Q: The target is glutaredoxin: MIEIYGIPKEAYHCYGCISAMKLLDDLGIPYTLKPVFKQVGVDIIPDRDMIEELAGRLNSKSLRFVYPQIFINNEHIGGYKELRAIYDY

The starting binder is an antibody Fv: VH: QVQLVQSGSELKKPGASVRISCKASGYDFTRSRINWVRQAPGQGLEWMGWIKTRKGKPTYAQAFTGRFVFSLDTSVNTAYLQINSLEAGDTAVYYCAREDPKLIGTLDYWGQGTLVTVSS VL: QSALTQPPSASGSPGQSVTISCTGTSSNIGKSDSISWYQQHPGSAPKLIIYEVSKRPSGVPDRFSGSKSGNTASLTVSGLQAEDEADYYCSSGGVNTSGVFGGGTKLTVL

Computed backbone of the complex, before any changes:
Amino acid sequence: MIEIYGIPKEAYHCYGCISAMKLLDDLGIPYTLKPVFKQVGVDIIPDRDMIEELAGRLNSKSLRFVYPQIFINNEHIGGYKELRAIYDY
Amino acid sequence: QVQLVQSGSELKKPGASVRISCKASGYDFTRSRINWVRQAPGQGLEWMGWIKTRKGKPTYAQAFTGRFVFSLDTSVNTAYLQINSLEAGDTAVYYCAREDPKLIGTLDYWGQGTLVTVSS
Amino acid sequence: QSALTQPPSASGSPGQSVTISCTGTSSNIGKSDSISWYQQHPGSAPKLIIYEVSKRPSGVPDRFSGSKSGNTASLTVSGLQAEDEADYYCSSGGVNTSGVFGGGTKLTVL
């Protein structure tokens, strides 16, 4: 099971997030996007609950992350570069 | 139906080489990892490494970084294990096993095994 | 010397339950769900019976179950039958390596 903490397309352009999802889509590999921004009315703001969930999983005191942050079978692997290295067949 | 069929048993002398084949069918061979696993007589399973089947990039467990060579022929959906400079301690059954990228870390289909006997 | 520790043997009578342990570290068992179990009958190739800690492939009876607590994964065989007599191996596949196997457990049905 693959989980991607990432910036949704509606919020900001995140090259790593888009590239990670495209890589998995092209391979037909299912994943769960965990968006770190949410829509509130017309605004798109950080999702603090989601970011705190990520910080807990990383055992981090900081809420500032580079995105995406990717987990495979609950193991933190890093971002797009690490994902590509795993699935570059 | 997914199937991995290995080449037959081998009897070799020390110092010789052997090449074991593993022919895949029933799935897209080029989107997987083929893992190689050794089992010496009466012993447990020992992971040797894998080869990524599109580009042929091997990864070896530390104990297998010398005399052991993984390769492919994608035109016939076949992975190979070559063992050079055979030693008596190489006597074992050698398995190939598929690792589907949807099930990373999981060997869902196995070949029947190839017995290599190294005897003087 | 396997990185994953299994008891060398286990036994039970028909109809009983047997649990086989697989103890590793936080990095290979505790924090990773890339945990599989394989059954091997004499003279045969291993067969996948559990993946991702607790999932069963199609065709594997539900009397085989897997779980994890802390750094120990467990395989439970309930309703023990004569054909369950085999060797059982746990495996942990981290992202950087696909496999380390436990030393194996010979299950005897009495």

A: Every structure and outcome here is computed, and none is measured.

Q: Numbering each chain sequentially, with H: for heavy, L: for light and no prefix for the target, what is the verdict on H:R54Y with H:I104T?

A: Predicted to be detrimental, so the starting design remains the running best. H:Y54 rests against Y89 as the arginine does and adds a backbone hydrogen bond to it. H:104 only grazes the area around N73 and Y87 with either side chain. These contacts don't explain the loss.

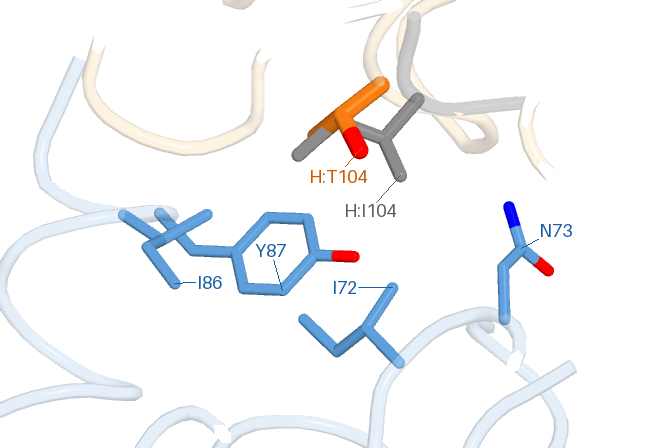
H:I104T is shown near I72, N73, I86 and Y87, with the old side chain gray, the new one orange and target residues blue. These views use one predicted model apiece and draw its polar contacts as dashes; the text goes by what most predictions agree on, which may be fewer bonds.

Q: Does H:K102Q with L:G94M weaken the interaction?

A: No, the predicted interaction is essentially unaffected, and neither change is kept. Both original residues make little contact, whereas H:Q102 hydrogen-bonds to the G28 backbone and L:M94 lies against E75. However, H:P101 loses its backbone hydrogen bond to Y87, which may cancel the gains.

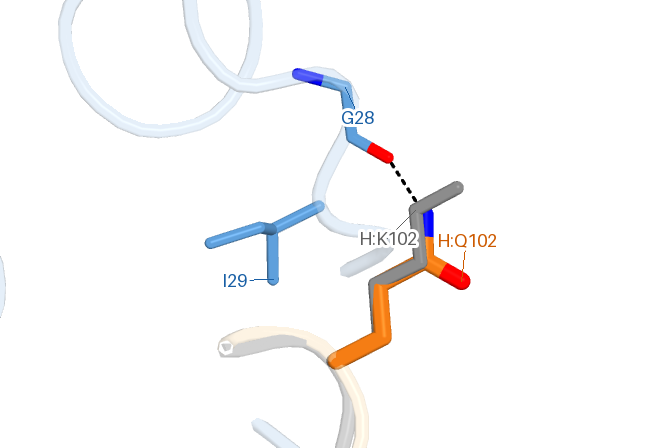
H:K102Q is shown beside the target's G28 and I29.

Q: Tell me whether the L:S34Y mutant gains or loses affinity.

A: It loses predicted affinity and is dropped. L:S34, in CDR-L1, hydrogen-bonds to N73 in a target loop. The mutant cannot be placed reliably on the target, so its contacts are unknown, but a tyrosine ring may be too large for the serine's space.

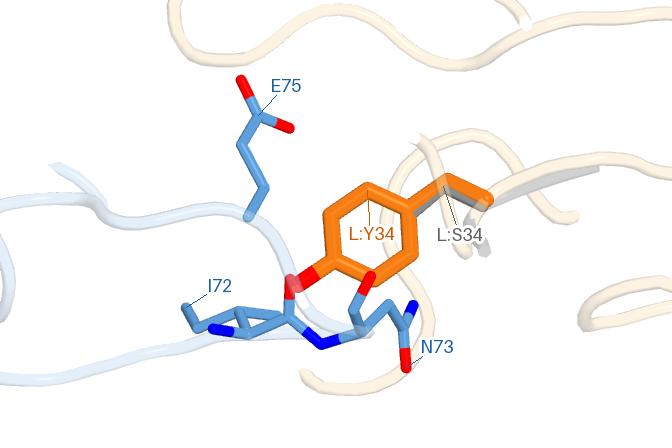
L:S34Y is overlaid on the earlier design's pose, near I72, N73 and E75.

Q: Verdict on H:R33E?

A: Strongly detrimental in the prediction, so the arginine stays. H:R33, in CDR-H1, lies against Y89, the target's last residue, and the mutant has no dependable binding geometry. Arginine pairs well with aromatic rings, while glutamate may lose that contact and be repelled by the acidic end of the target.

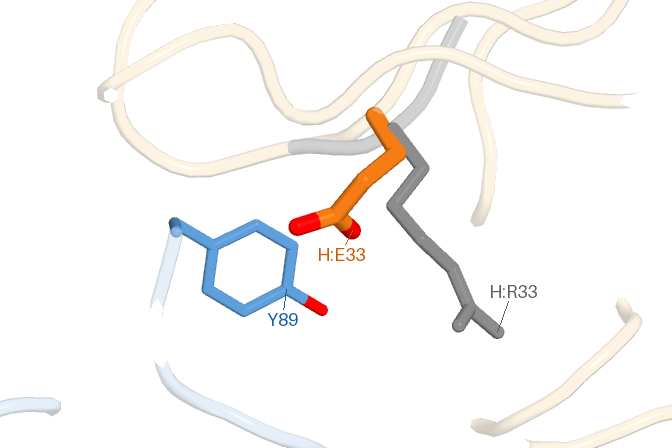
H:R33E is shown with the target's Y89.

Q: Does H:R31H weaken the interaction?

A: No, modelled binding is about the same, and the change is not adopted. H:R31 hydrogen-bonds to the backbone of L27, in a helix, while histidine only brushes L27 and Y89. A new backbone hydrogen bond between H:R54 and Y89 may compensate, or the lost bond may count for little.

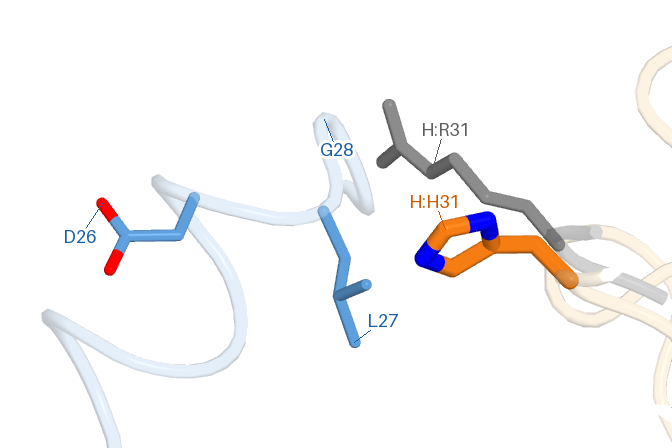
H:R31H is shown near the target's D26, L27 and G28.

Q: Does the H:K55S mutant gain or lose affinity?

A: Neither; predicted affinity is about unchanged, and the running best stands. H:K55, in CDR-H2, forms a salt bridge with D88, and both packs against Y89 and shares a backbone hydrogen bond with it. Serine scarcely reaches either, and L:V95 also loses its contact with I77. The lysine's contacts therefore seem dispensable, perhaps because a salt bridge must compete with water.

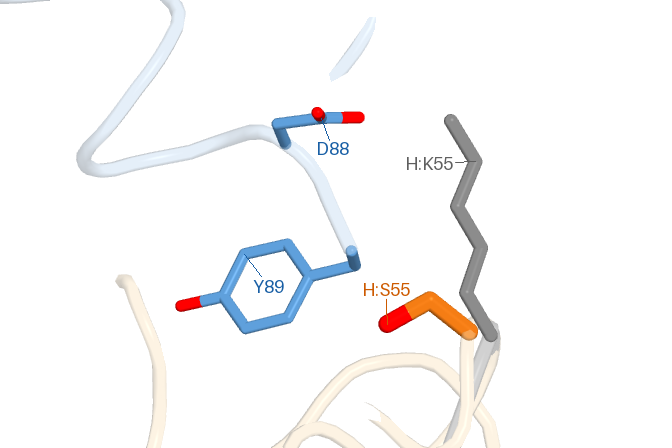
H:K55S is shown beside the target's D88 and Y89.

Q: Verdict on H:K55A with L:S34A?

A: Predicted to be severely detrimental, and both are discarded. Alanine side chains can supply neither the salt bridge to D88 nor the hydrogen bond to N73, though the mutant's placement is too uncertain to read contacts from. Since H:55 tolerates serine, suspicion falls on L:S34A, but this pair does not isolate it.

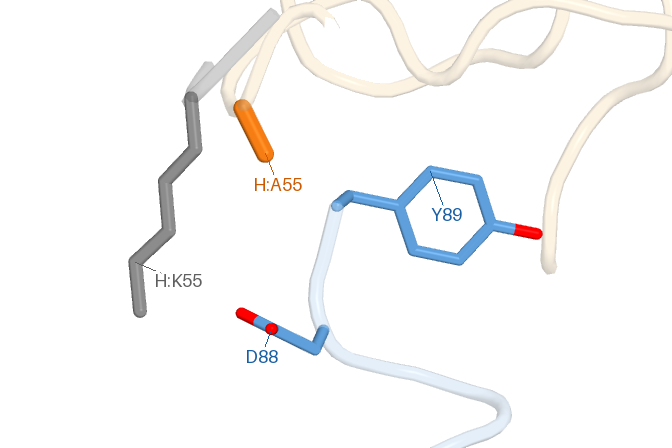
H:K55A is shown with the target's D88 and Y89.

Q: Does H:K55R with L:S32T weaken the interaction?

A: No, the predicted interaction tightens, and this mutant becomes the running best. H:R55 preserves the lysine's contacts with D88 and Y89. L:T32 packs against E75, on a strand that the serine only skims, while L:V95 loses contact with I77. Threonine's extra methyl or arginine's broader charged group could be responsible.

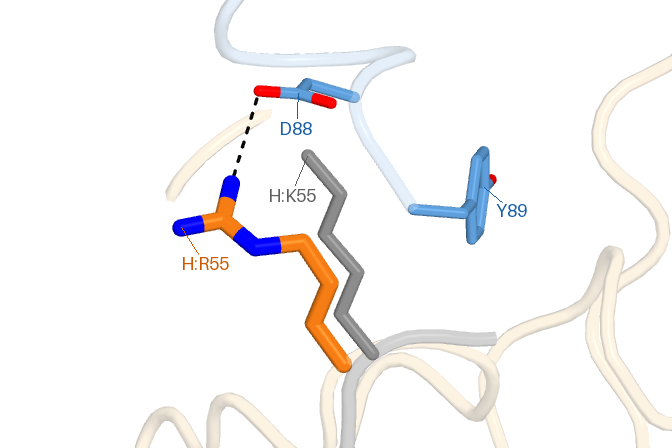
H:K55R is shown next to the target's D88 and Y89.

Q: Tell me whether adding H:S32L gains or loses affinity.

A: It loses computed affinity and is not kept. Serine and leucine alike make only glancing contact with Y89 from CDR-H1. Elsewhere, H:R54 gains a backbone hydrogen bond with Y89, H:R55 packs against D88 and L:V95 regains I77, so the contacts leave the decline unexplained.

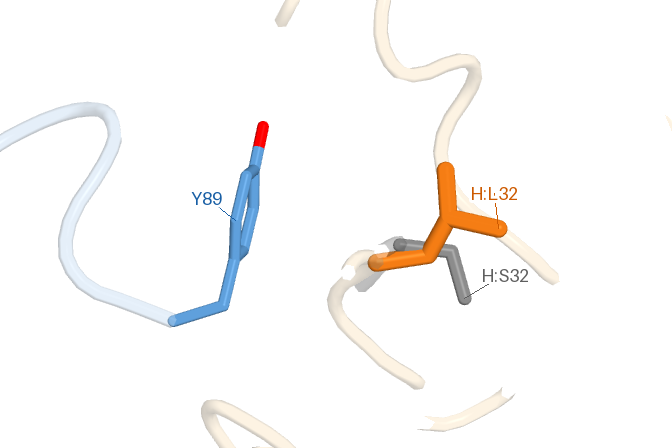
H:S32L is shown near the target's Y89.

Q: Verdict on H:R55T with L:S34D?

A: Detrimental, as modelled, so the running best is unchanged. H:T55 still rests on Y89 but loses the backbone hydrogen bond and the D88 salt bridge, although H:R54 picks up a bond to the Y89 backbone. L:D34 loses the serine's hydrogen bond to N73. Given the neutral H:K55S result, the light-chain change is the likelier cause.

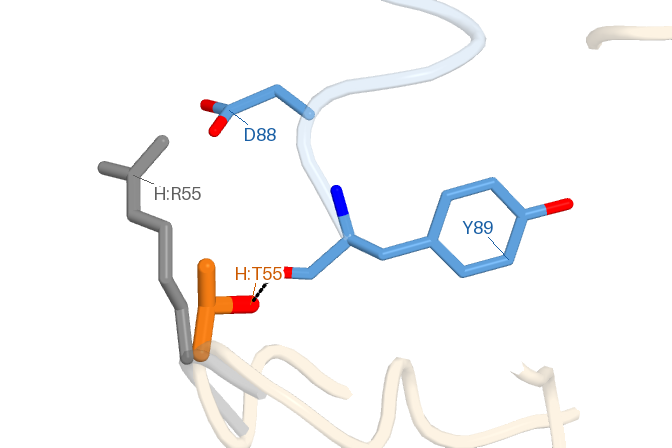
H:R55T is shown beside the target's D88 and Y89.

Q: Does H:R54Y with H:I104T weaken the interaction when made on the current running best?

A: Yes, it is again predicted to weaken it, and is dropped. H:54 lies against Y89 either way. In this background H:I104, in CDR-H3, packs against Y87 and bonds to N73 through its backbone. Threonine trades both for a hydrogen bond to Y87, hinting that nonpolar bulk serves better here, though H:R54Y may contribute.

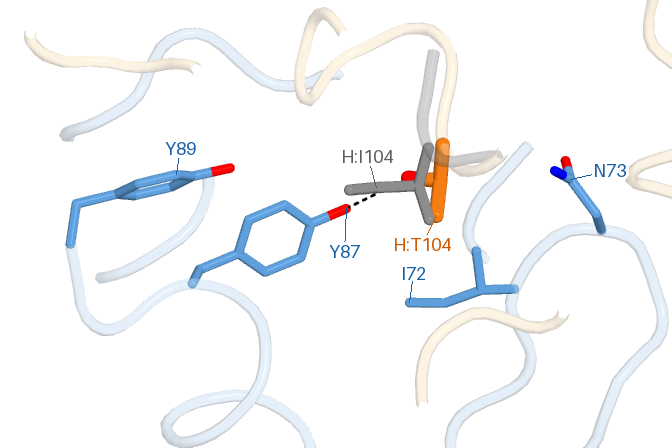
H:I104T is shown among the target's I72, N73, Y87 and Y89.

Q: Does the mutant with H:R31L and H:S32L gain or lose affinity?

A: Neither; expected affinity is much the same, and the pair is left behind. H:L31 gives up most of the arginine's contact with L27, while H:L32 now reaches Y87. CDR-H2 gains contacts with D88, but H:R33, H:K52 and H:R55 lose contacts with Y89. These shifts may balance out.

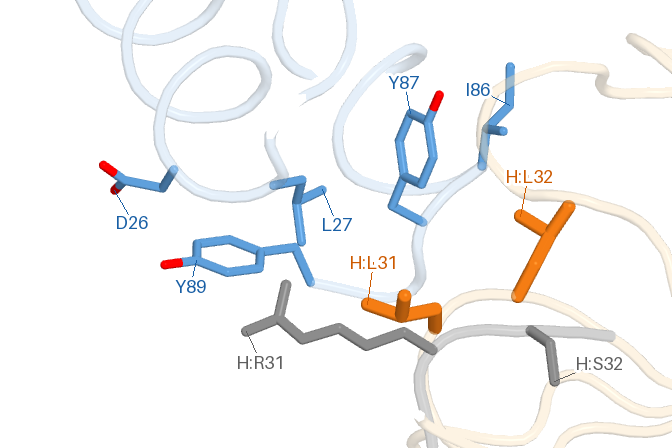
H:R31L and H:S32L are shown with the target's D26, L27, I86, Y87 and Y89.

Q: Verdict on L:V95F?

A: Beneficial by prediction, and it joins the running best. Before the change, this CDR-L3 valine packs only against I86, in a helix. Phenylalanine keeps that contact and extends to the strand residues I72, E75 and I77. The larger ring probably buries more of this isoleucine-rich surface.

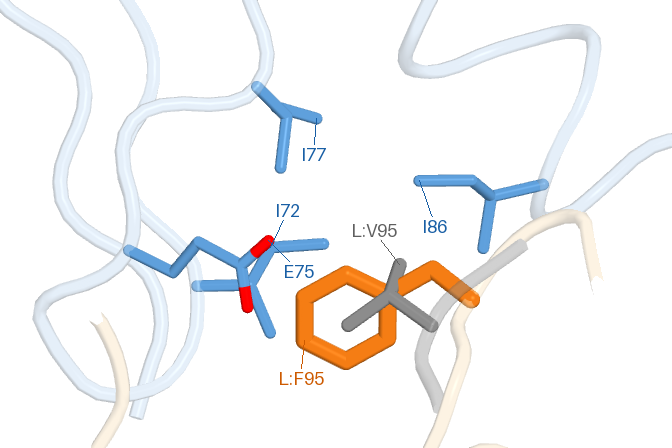
L:V95F is shown with the target's I72, E75, I77 and I86.

Q: Does L:D33E weaken the interaction?

A: Yes, it weakens the modelled interaction, so aspartate stays. Both residues lie against N73 and N74 and share a backbone hydrogen bond with N73, but glutamate loses the hydrogen bond to N74. The charge is the same, so the extra methylene probably puts the carboxylate out of position.

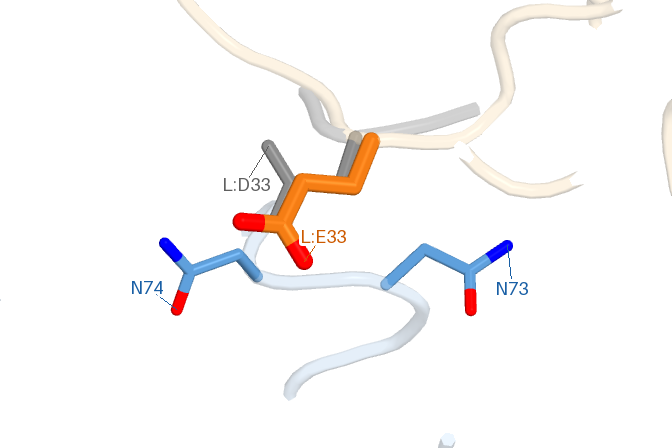
L:D33E is shown beside the target's N73 and N74.

Q: Tell me whether H:K102N with L:S34T gains or loses affinity.

A: It is expected to lose affinity, and neither change is retained. H:102 remains at the fringe near G28 and I29, and L:T34 keeps the hydrogen bond to N73. However, L:K31 loses its salt bridge and packing with E75. The branched threonine might disturb CDR-L1, but the two changes cannot be separated.

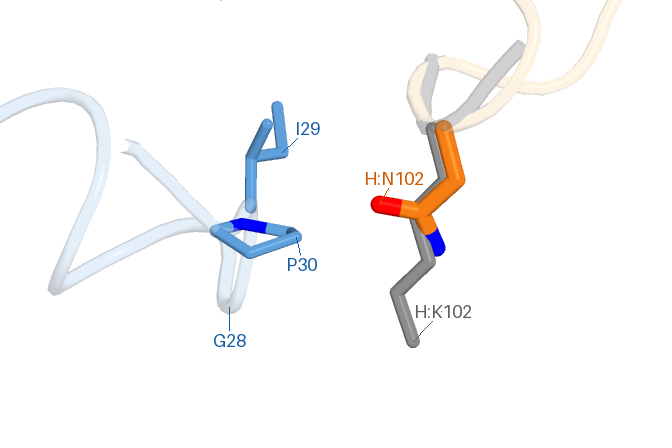
H:K102N is shown near the target's G28, I29 and P30.

Q: Verdict on L:K31R?

A: Detrimental in the prediction, so lysine stays. L:K31 packs against E75 and forms a salt bridge with it, whereas arginine only grazes N74 and E75. Positive charge alone seems insufficient, perhaps because the wider guanidinium group fits less well.

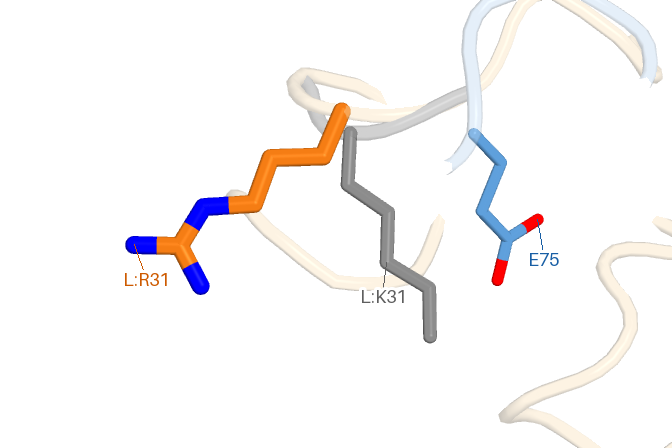
L:K31R is shown with the target's E75.

Q: Does H:P101M with H:I104L weaken the interaction?

A: No, the computed interaction tightens, and both changes enter the running best. H:M101 keeps the proline's backbone hydrogen bond to Y87 and its contact with Y89, and trades packing on Y87 for L27 and I29. H:L104 packs against Y87 and bonds to N73 through its backbone, replacing the isoleucine's contact with I86 in this background. Wider hydrophobic coverage by CDR-H3 is a plausible reason, with neither change earning sole credit.

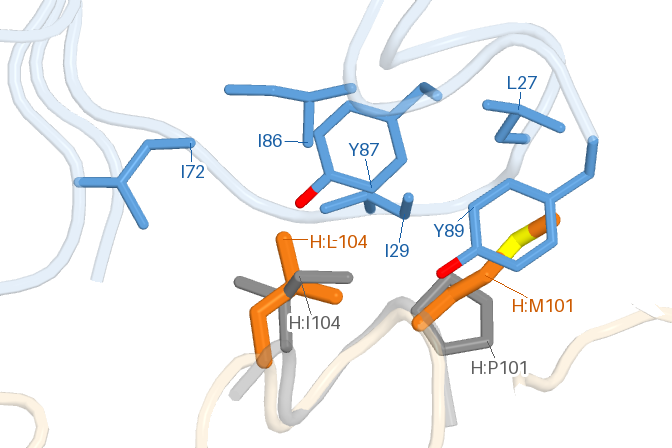
H:P101M and H:I104L are shown among the target's L27, I29, I72, I86, Y87 and Y89.

Q: Which design is best overall?

A: The one carrying H:K55R, H:P101M, H:I104L, L:S32T and L:V95F. It is predicted to bind far better than the start, with a confidently modelled interface: VH: QVQLVQSGSELKKPGASVRISCKASGYDFTRSRINWVRQAPGQGLEWMGWIKTRRGKPTYAQAFTGRFVFSLDTSVNTAYLQINSLEAGDTAVYYCAREDMKLLGTLDYWGQGTLVTVSS VL: QSALTQPPSASGSPGQSVTISCTGTSSNIGKTDSISWYQQHPGSAPKLIIYEVSKRPSGVPDRFSGSKSGNTASLTVSGLQAEDEADYYCSSGGFNTSGVFGGGTKLTVL

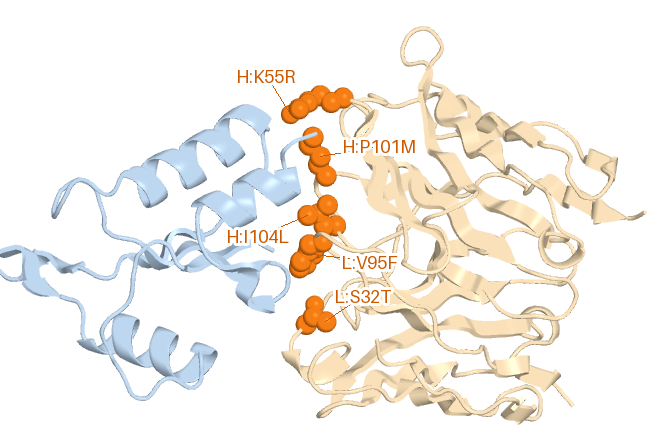
The final complex is shown with the target pale blue, the binder pale orange and the changed side chains as orange spheres.

Q: What does this target want from a binder?

A: The predictions favor hydrophobic coverage alongside closely fitted polar contacts. The clearest gain is an aromatic ring at L:95, spanning I72, I77 and I86. Methionine at H:101, reaching L27 and I29, and leucine at H:104, against Y87, are favored as a pair. So are arginine at H:55, facing D88, and threonine at L:32, facing E75, although the D88 salt bridge itself appears optional.

The N73 and N74 loop favors short hydrogen-bonding partners, L:D33 and L:S34. Around Y89, the predictions support keeping H:R33, with H:K52 and H:R54 also packing there and H:K52 bonding to the nearby target backbone.

They disfavor glutamate at H:33, lengthening L:D33, arginine at L:31, H:S32L alone and the pairing of H:R54Y with H:I104T. Every mutant that replaces L:S34 also fares worse, though only tyrosine is tried by itself.